The target is a DGC domain protein from Methanomicrobiales, possibly a single domain of it.

Target sequence: MAFTVITCSGVSNTGKLTAQTGPALMRRCGGRIEACIAATRPTAALETAVRHADRILVLDGCGDCCGRKKLRALGVEPHLHIVATDCGIVKNGMAEPRFDEIERLSAAVMDAIRG

Its site is the end of a helix, the loop that follows and the exposed edge of a strand. The binder is a 122-residue nanobody, and both chains are numbered sequentially, without an antibody scheme.

Starting design: EVQVVESGGGLVQPGGSLRLSCAASGFSFSFSRADVGWYRQAPGNQHERVAIIMSDGGTEYPDSVKGRFTISRDNAKNTGYLQMNSLKSEDTAVYYCATILETSDGIYRAYWGQGTQVTVSS

All structures and binding outcomes here come from computation, and none has been measured.

On the helix, target Arg27 forms a salt bridge with binder Asp35, lies against binder Ile52 and Ile100, and takes hydrogen bonds to its backbone from framework Tyr39 and Arg49. Framework His47 and Trp112 meet the target loop at Gly30. In CDR3, Tyr108 and Ala110 pair backbones with target Cys36 and Glu34. Every edit is on the binder, and each mutant is compared with its parent, the best design so far.

## Mutant 1

The p.Asp35Arg, p.Ile52Tyr, p.Glu102Asp mutant is set against the parent, and its predicted binding is far inferior. It has no reliable modelled placement. Binder Asp35 pairs with target Arg27 in the parent, so arginine here probably brings repulsion, although the other edits may contribute.

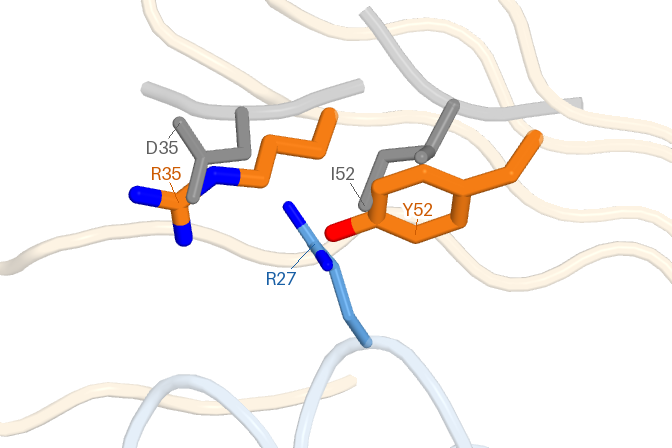
Edits p.Ile52Tyr and p.Asp35Arg beside target Arg27, with old side chains gray, new ones orange and target residues blue. These views use one predicted model apiece and draw its polar contacts as dashes; only those that persist from model to model count as bonds in the text.

## Mutant 2

After p.Asp35Gly and p.Asp105Tyr, the binder shows a large predicted loss in affinity. Its docking becomes uncertain. Binder Asp105 only grazes the target in the parent, so removal of the Asp35 salt bridge is the likelier cause.

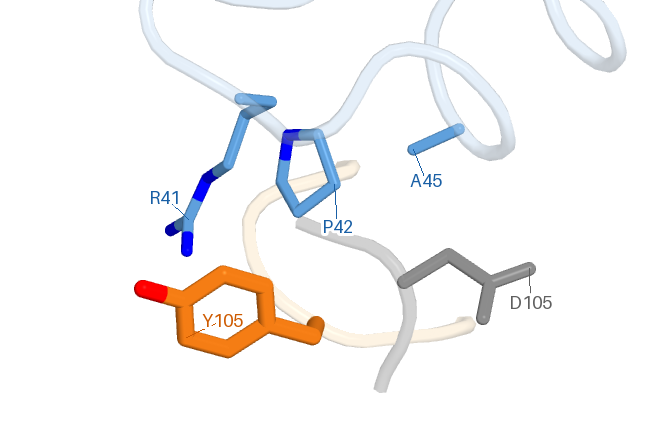
Edit p.Asp105Tyr, laid onto the parent's pose, near target Arg41, Pro42 and Ala45.

## Mutant 3

With p.Asp105Tyr, p.Arg109Trp and p.Ala110Tyr, computed affinity falls sharply. No dependable complex emerges. Of the three original binder residues, only Ala110 makes a firm contact, and a bulky ring there might disrupt its backbone pairing with target Glu34.

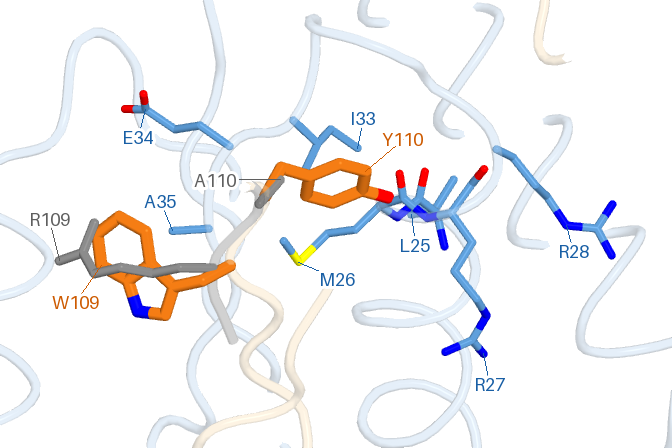
Edits p.Arg109Trp and p.Ala110Tyr, laid onto the parent's pose, near target Met26, Ile33, Glu34 and Ala35.

## Mutant 4

Set against the parent, the p.Ile100Val, p.Asp105Ser, p.Tyr108Phe mutant is predicted to bind less well. Its contacts cannot be read with confidence. Binder Ile100 and Tyr108 both cover target Met26, and trimming them together may loosen that patch.

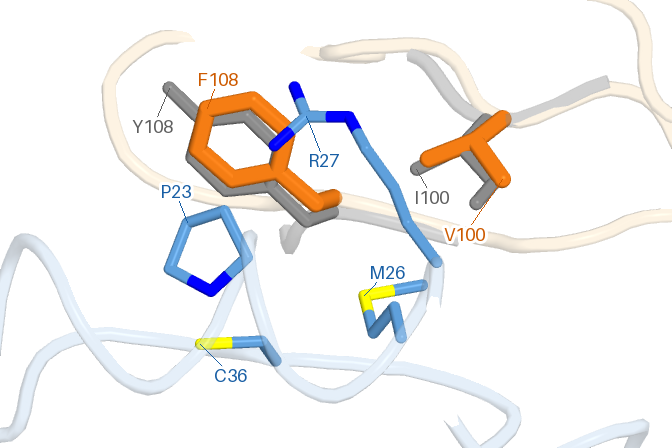
Edits p.Tyr108Phe and p.Ile100Val with target Pro23, Met26, Arg27 and Cys36.

## Mutant 5

After p.Ile100Leu, p.Glu102Asp and p.Ile107Val, expected affinity is about level with the parent's. Binder Leu100 still rests on target Met26 and Arg27, and position 102 remains without a lasting contact. Binder Val107 keeps target Ile37 but loses Ala49, while binder Tyr108 gains a hydrogen bond to target Arg27. These conservative edits appear tolerated but are not kept.

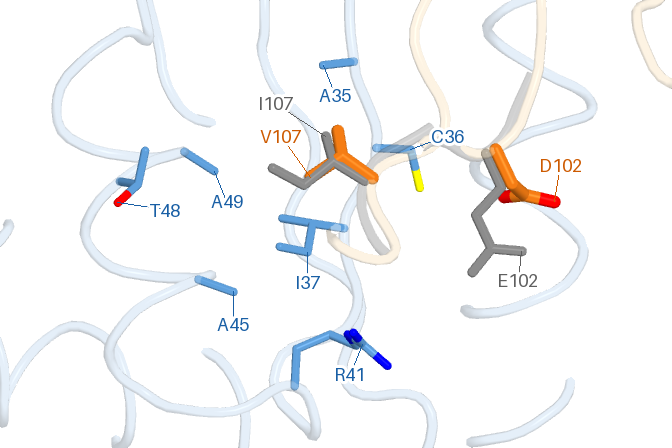
Edits p.Ile107Val and p.Glu102Asp, with target residues including Ile37 and Ala49.

## Mutant 6

With p.Gly106Glu, p.Ile107Thr and p.Ala110Phe, modelled affinity decreases. The binding geometry is unresolved. Threonine may be a poorer partner for hydrophobic target Ile37, and phenylalanine may crowd the strand pairing, but neither effect is isolated.

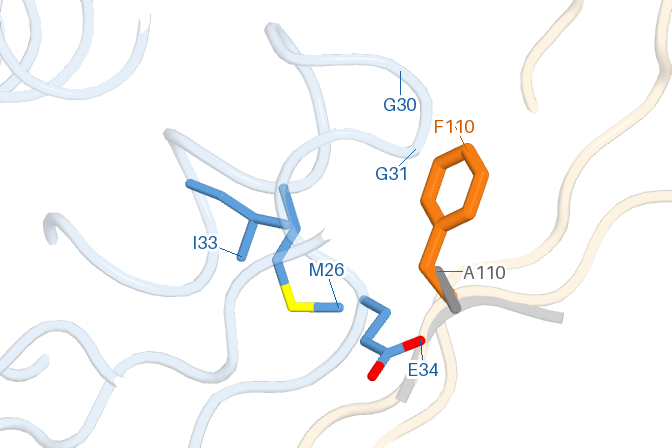
Edit p.Ala110Phe near target Met26, Gly30, Ile33 and Glu34.

## Mutant 7

The p.Arg109Tyr mutant is compared with the parent, and predicted binding is practically indistinguishable. The arginine only brushes the target, whereas tyrosine lies on target Ala35, and binder Ala110 now touches target Glu34 more closely. The added packing brings no clear benefit, so the parent stays.

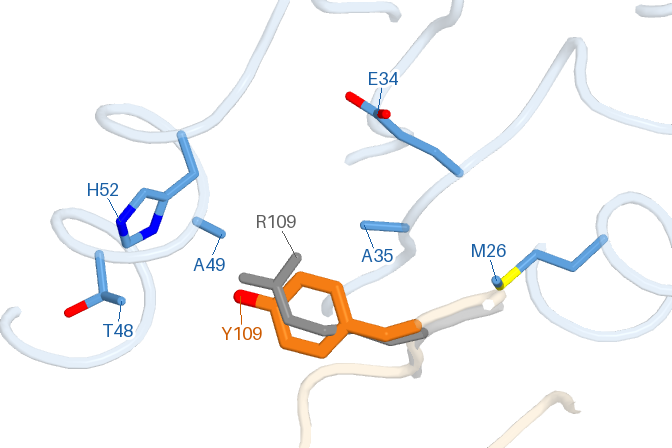
Edit p.Arg109Tyr near target Glu34, Ala35 and His52.

## Mutant 8

After p.Tyr108Phe, the binder shows approximate parity in computed affinity. The ring still covers target Pro23 and Met26, and the backbone bond to target Cys36 survives. Packing against Cys36 lapses, as does that of binder Ile107 against target Ala49. The hydroxyl seems dispensable, and the starting design remains the parent.

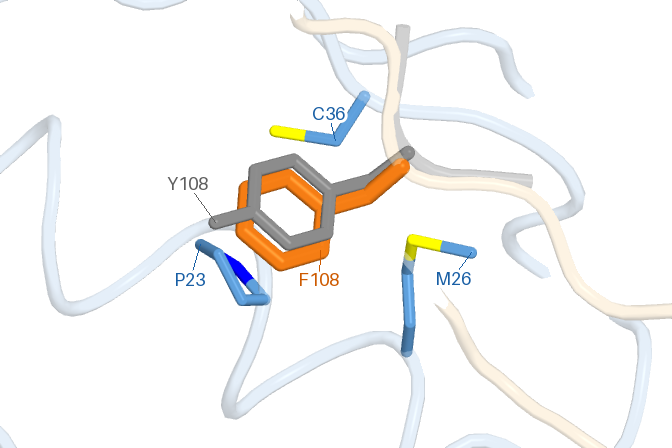
Edit p.Tyr108Phe with target Pro23, Met26 and Cys36.

## Mutant 9

With p.Gly58Thr, p.Ile107Val and p.Tyr108Trp, predicted affinity increases. Binder Trp108 meets the same target residues as tyrosine, namely Pro23, Met26 and Cys36, and its larger ring may cover this nonpolar patch more fully. Binder Val107 holds target Ile37 but gives up Ala49, and position 58 has no stable contact before or after. Credit cannot be divided, and all three edits enter the new parent.

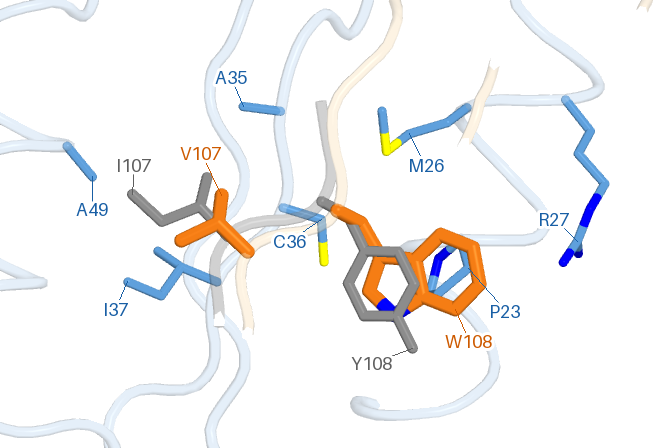
Edits p.Tyr108Trp and p.Ile107Val with target Pro23, Met26, Cys36 and Ile37.

## Mutant 10

Set against this new parent, the p.Ile100Asp mutant has far inferior modelled binding. It finds no trustworthy pose. The isoleucine lies against target Met26 and Arg27, and burying a carboxylate there probably costs more than the nearby positive charge can repay.

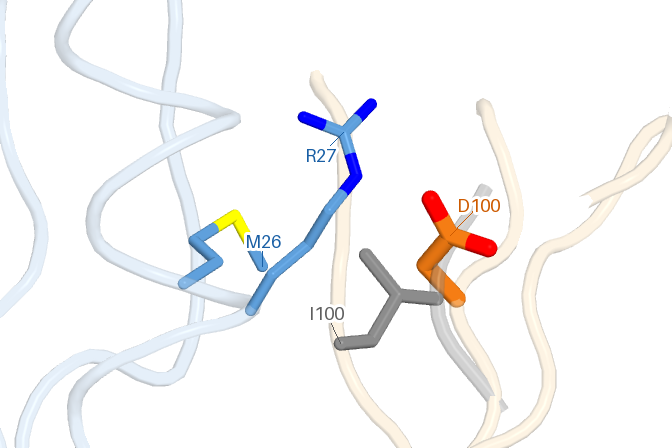
Edit p.Ile100Asp, laid onto the parent's pose, beside target Met26 and Arg27.

## Mutant 11

After p.Trp108Tyr and p.Ala110Asn, the binder is expected to lose affinity. Binder Tyr108 keeps the backbone bond to target Cys36 but loses the packing there. Binder Asn110 retains its pairing with target Glu34, packs against it and adds hydrogen bonds to the backbone of target Gly30 and Ile33. Those bonds may not offset the smaller ring or the cost of stripping water from an amide.

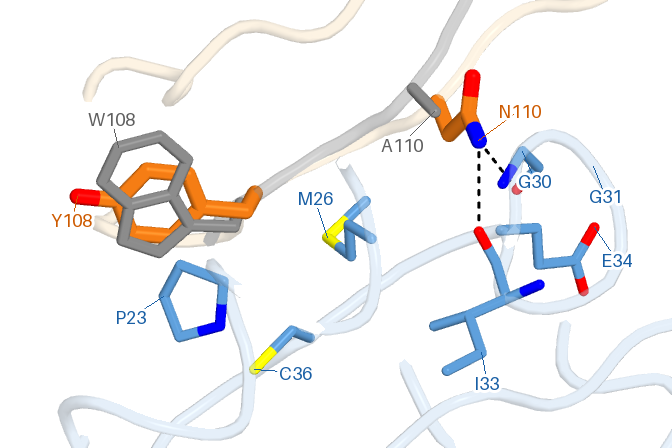
Edits p.Trp108Tyr and p.Ala110Asn with target Met26, Gly30, Ile33, Glu34 and Cys36.

## Mutant 12

With p.Ile100Phe and p.Trp108Met, computed affinity roughly matches the parent's. Binder Phe100 takes over the contacts with target Met26 and Arg27. Binder Met108 keeps its backbone bond but packs only against target Met26, and framework His47 gains contact with target Gly30. A larger residue at 100 may compensate for a smaller one at 108. Neither is carried forward.

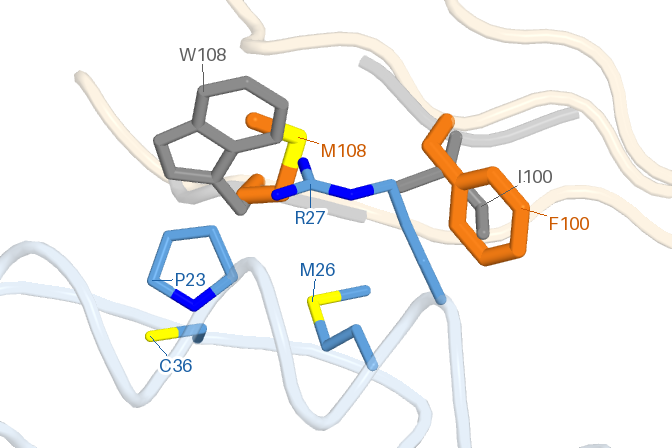
Edits p.Trp108Met and p.Ile100Phe with target Pro23, Met26, Arg27 and Cys36.

## Mutant 13

The p.Ile100Tyr, p.Gly106Leu mutant is set against the parent, and its predicted binding is much weaker. No convincing placement is found. Since phenylalanine is tolerated at binder position 100, a buried hydroxyl is one suspect. Crowding by the retained Trp108, or leucine replacing a flexible glycine, could also be responsible.

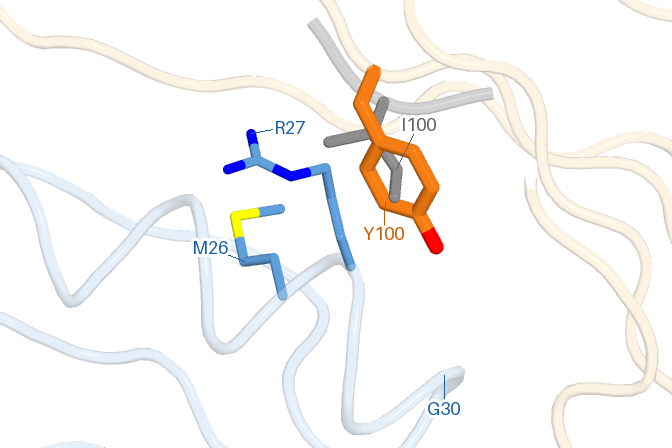
Edit p.Ile100Tyr near target Met26, Arg27 and Gly30.

## Mutant 14

After p.Gly106Glu and p.Arg109Tyr, the binder shows a predicted gain in affinity. Where glycine hardly reaches the target, binder Glu106 packs and pairs backbones with target Ala38, and hydrogen bonds to target Thr40. Binder Tyr109 again settles on target Ala35. The tyrosine alone is neutral on the earlier parent, which points to the glutamate or the combination, and suggests that mutant 6 suffers from its other edits. Both edits are kept.

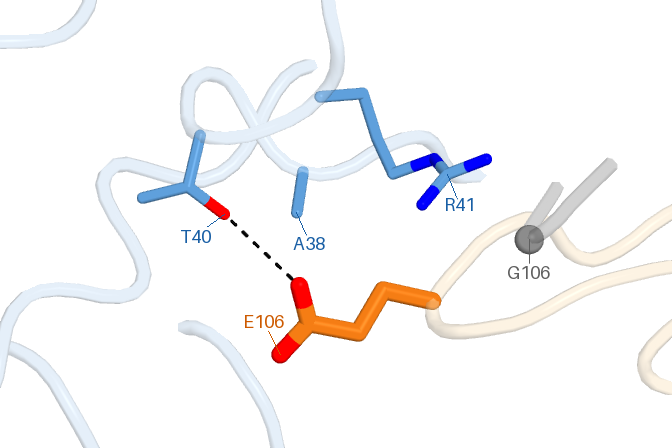
Edit p.Gly106Glu with target Ala38, Thr40 and Arg41.

## Mutant 15

With p.Ala110Ser, modelled affinity rises over the parent's. Serine preserves the backbone bond to target Glu34 and loses alanine's packing against it, so the contacts do not explain the gain. This mutant becomes the parent.

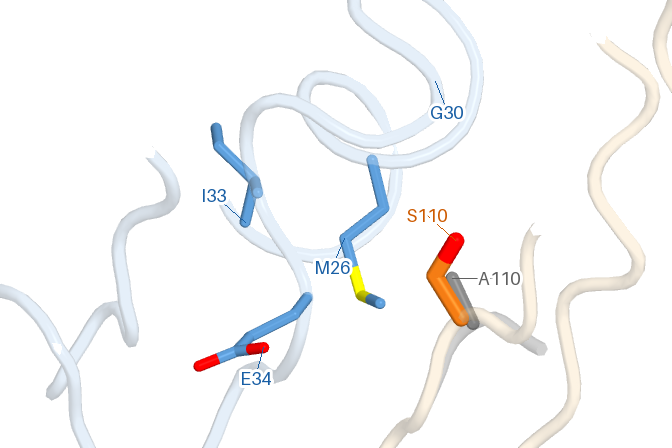
Edit p.Ala110Ser near target Met26, Gly30, Ile33 and Glu34.

## Mutant 16

Compared with the parent, the p.Val36Ile, p.Met54Phe, p.Trp108Phe mutant has far inferior computed binding. Binder Phe108 loses packing against target Cys36, and binder Glu106 loses its bond to target Thr40, although binder Ser110 gains one to the backbone of target Glu34. Binder residue 54 still lies on target Arg27, and binder residue 36 still makes no steady contact. The smaller ring may contribute, but the other edits could also shift the binder's loops.

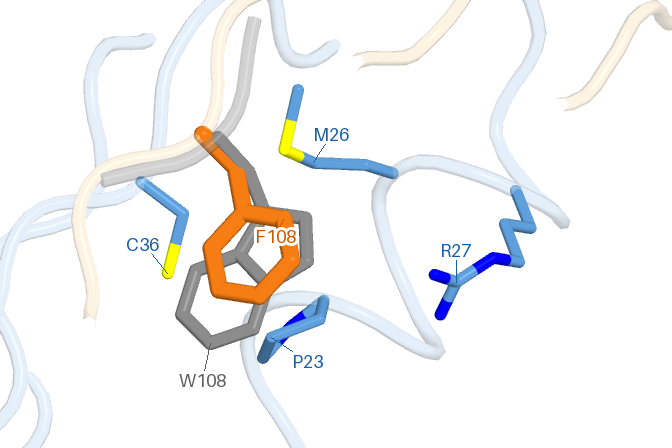
Edit p.Trp108Phe with target Pro23, Met26, Arg27 and Cys36.

## The design and its interface

The best design is mutant 15, which is predicted to bind far better than the start, with moderate confidence in the modelled interface. It carries p.Gly58Thr, p.Gly106Glu, p.Ile107Val, p.Tyr108Trp, p.Arg109Tyr and p.Ala110Ser.

Final sequence: EVQVVESGGGLVQPGGSLRLSCAASGFSFSFSRADVGWYRQAPGNQHERVAIIMSDGTTEYPDSVKGRFTISRDNAKNTGYLQMNSLKSEDTAVYYCATILETSDEVWYSYWGQGTQVTVSS

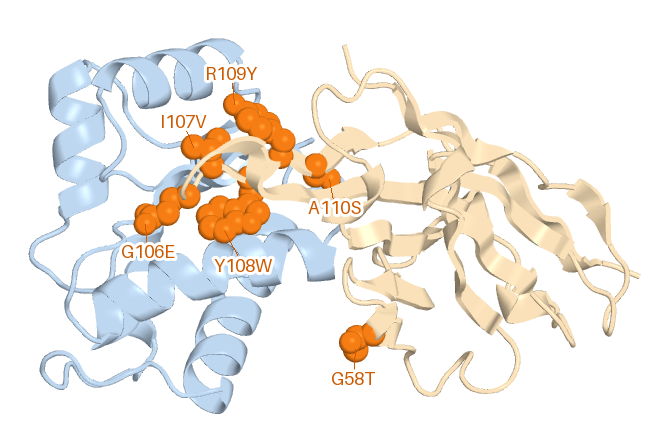
The whole complex, with the target pale blue, the binder pale orange and side chains that differ from the start as orange spheres.

The predictions favor a binder that surrounds target Arg27 and runs CDR3 along the strand from target Glu34 to Ala38. Around the arginine, they favor keeping binder Asp35 for the salt bridge, Tyr39 and Arg49 for hydrogen bonds, and a hydrophobic residue at 100, where leucine and phenylalanine are tolerated in the combinations tried. Framework Trp112 covers the target's glycine pair.

Along CDR3, they favor Glu106 reaching target Thr40, an aliphatic residue at 107 on target Ile37, Trp108 over target Pro23, Met26 and Cys36, Tyr109 on target Ala35, and a small residue, preferably serine, at 110.

The clearest thing to avoid is aspartate at binder position 100. Replacing Asp35, putting tyrosine at 100 and putting an aromatic ring at 110 also look unfavorable, though that evidence comes only from combined edits.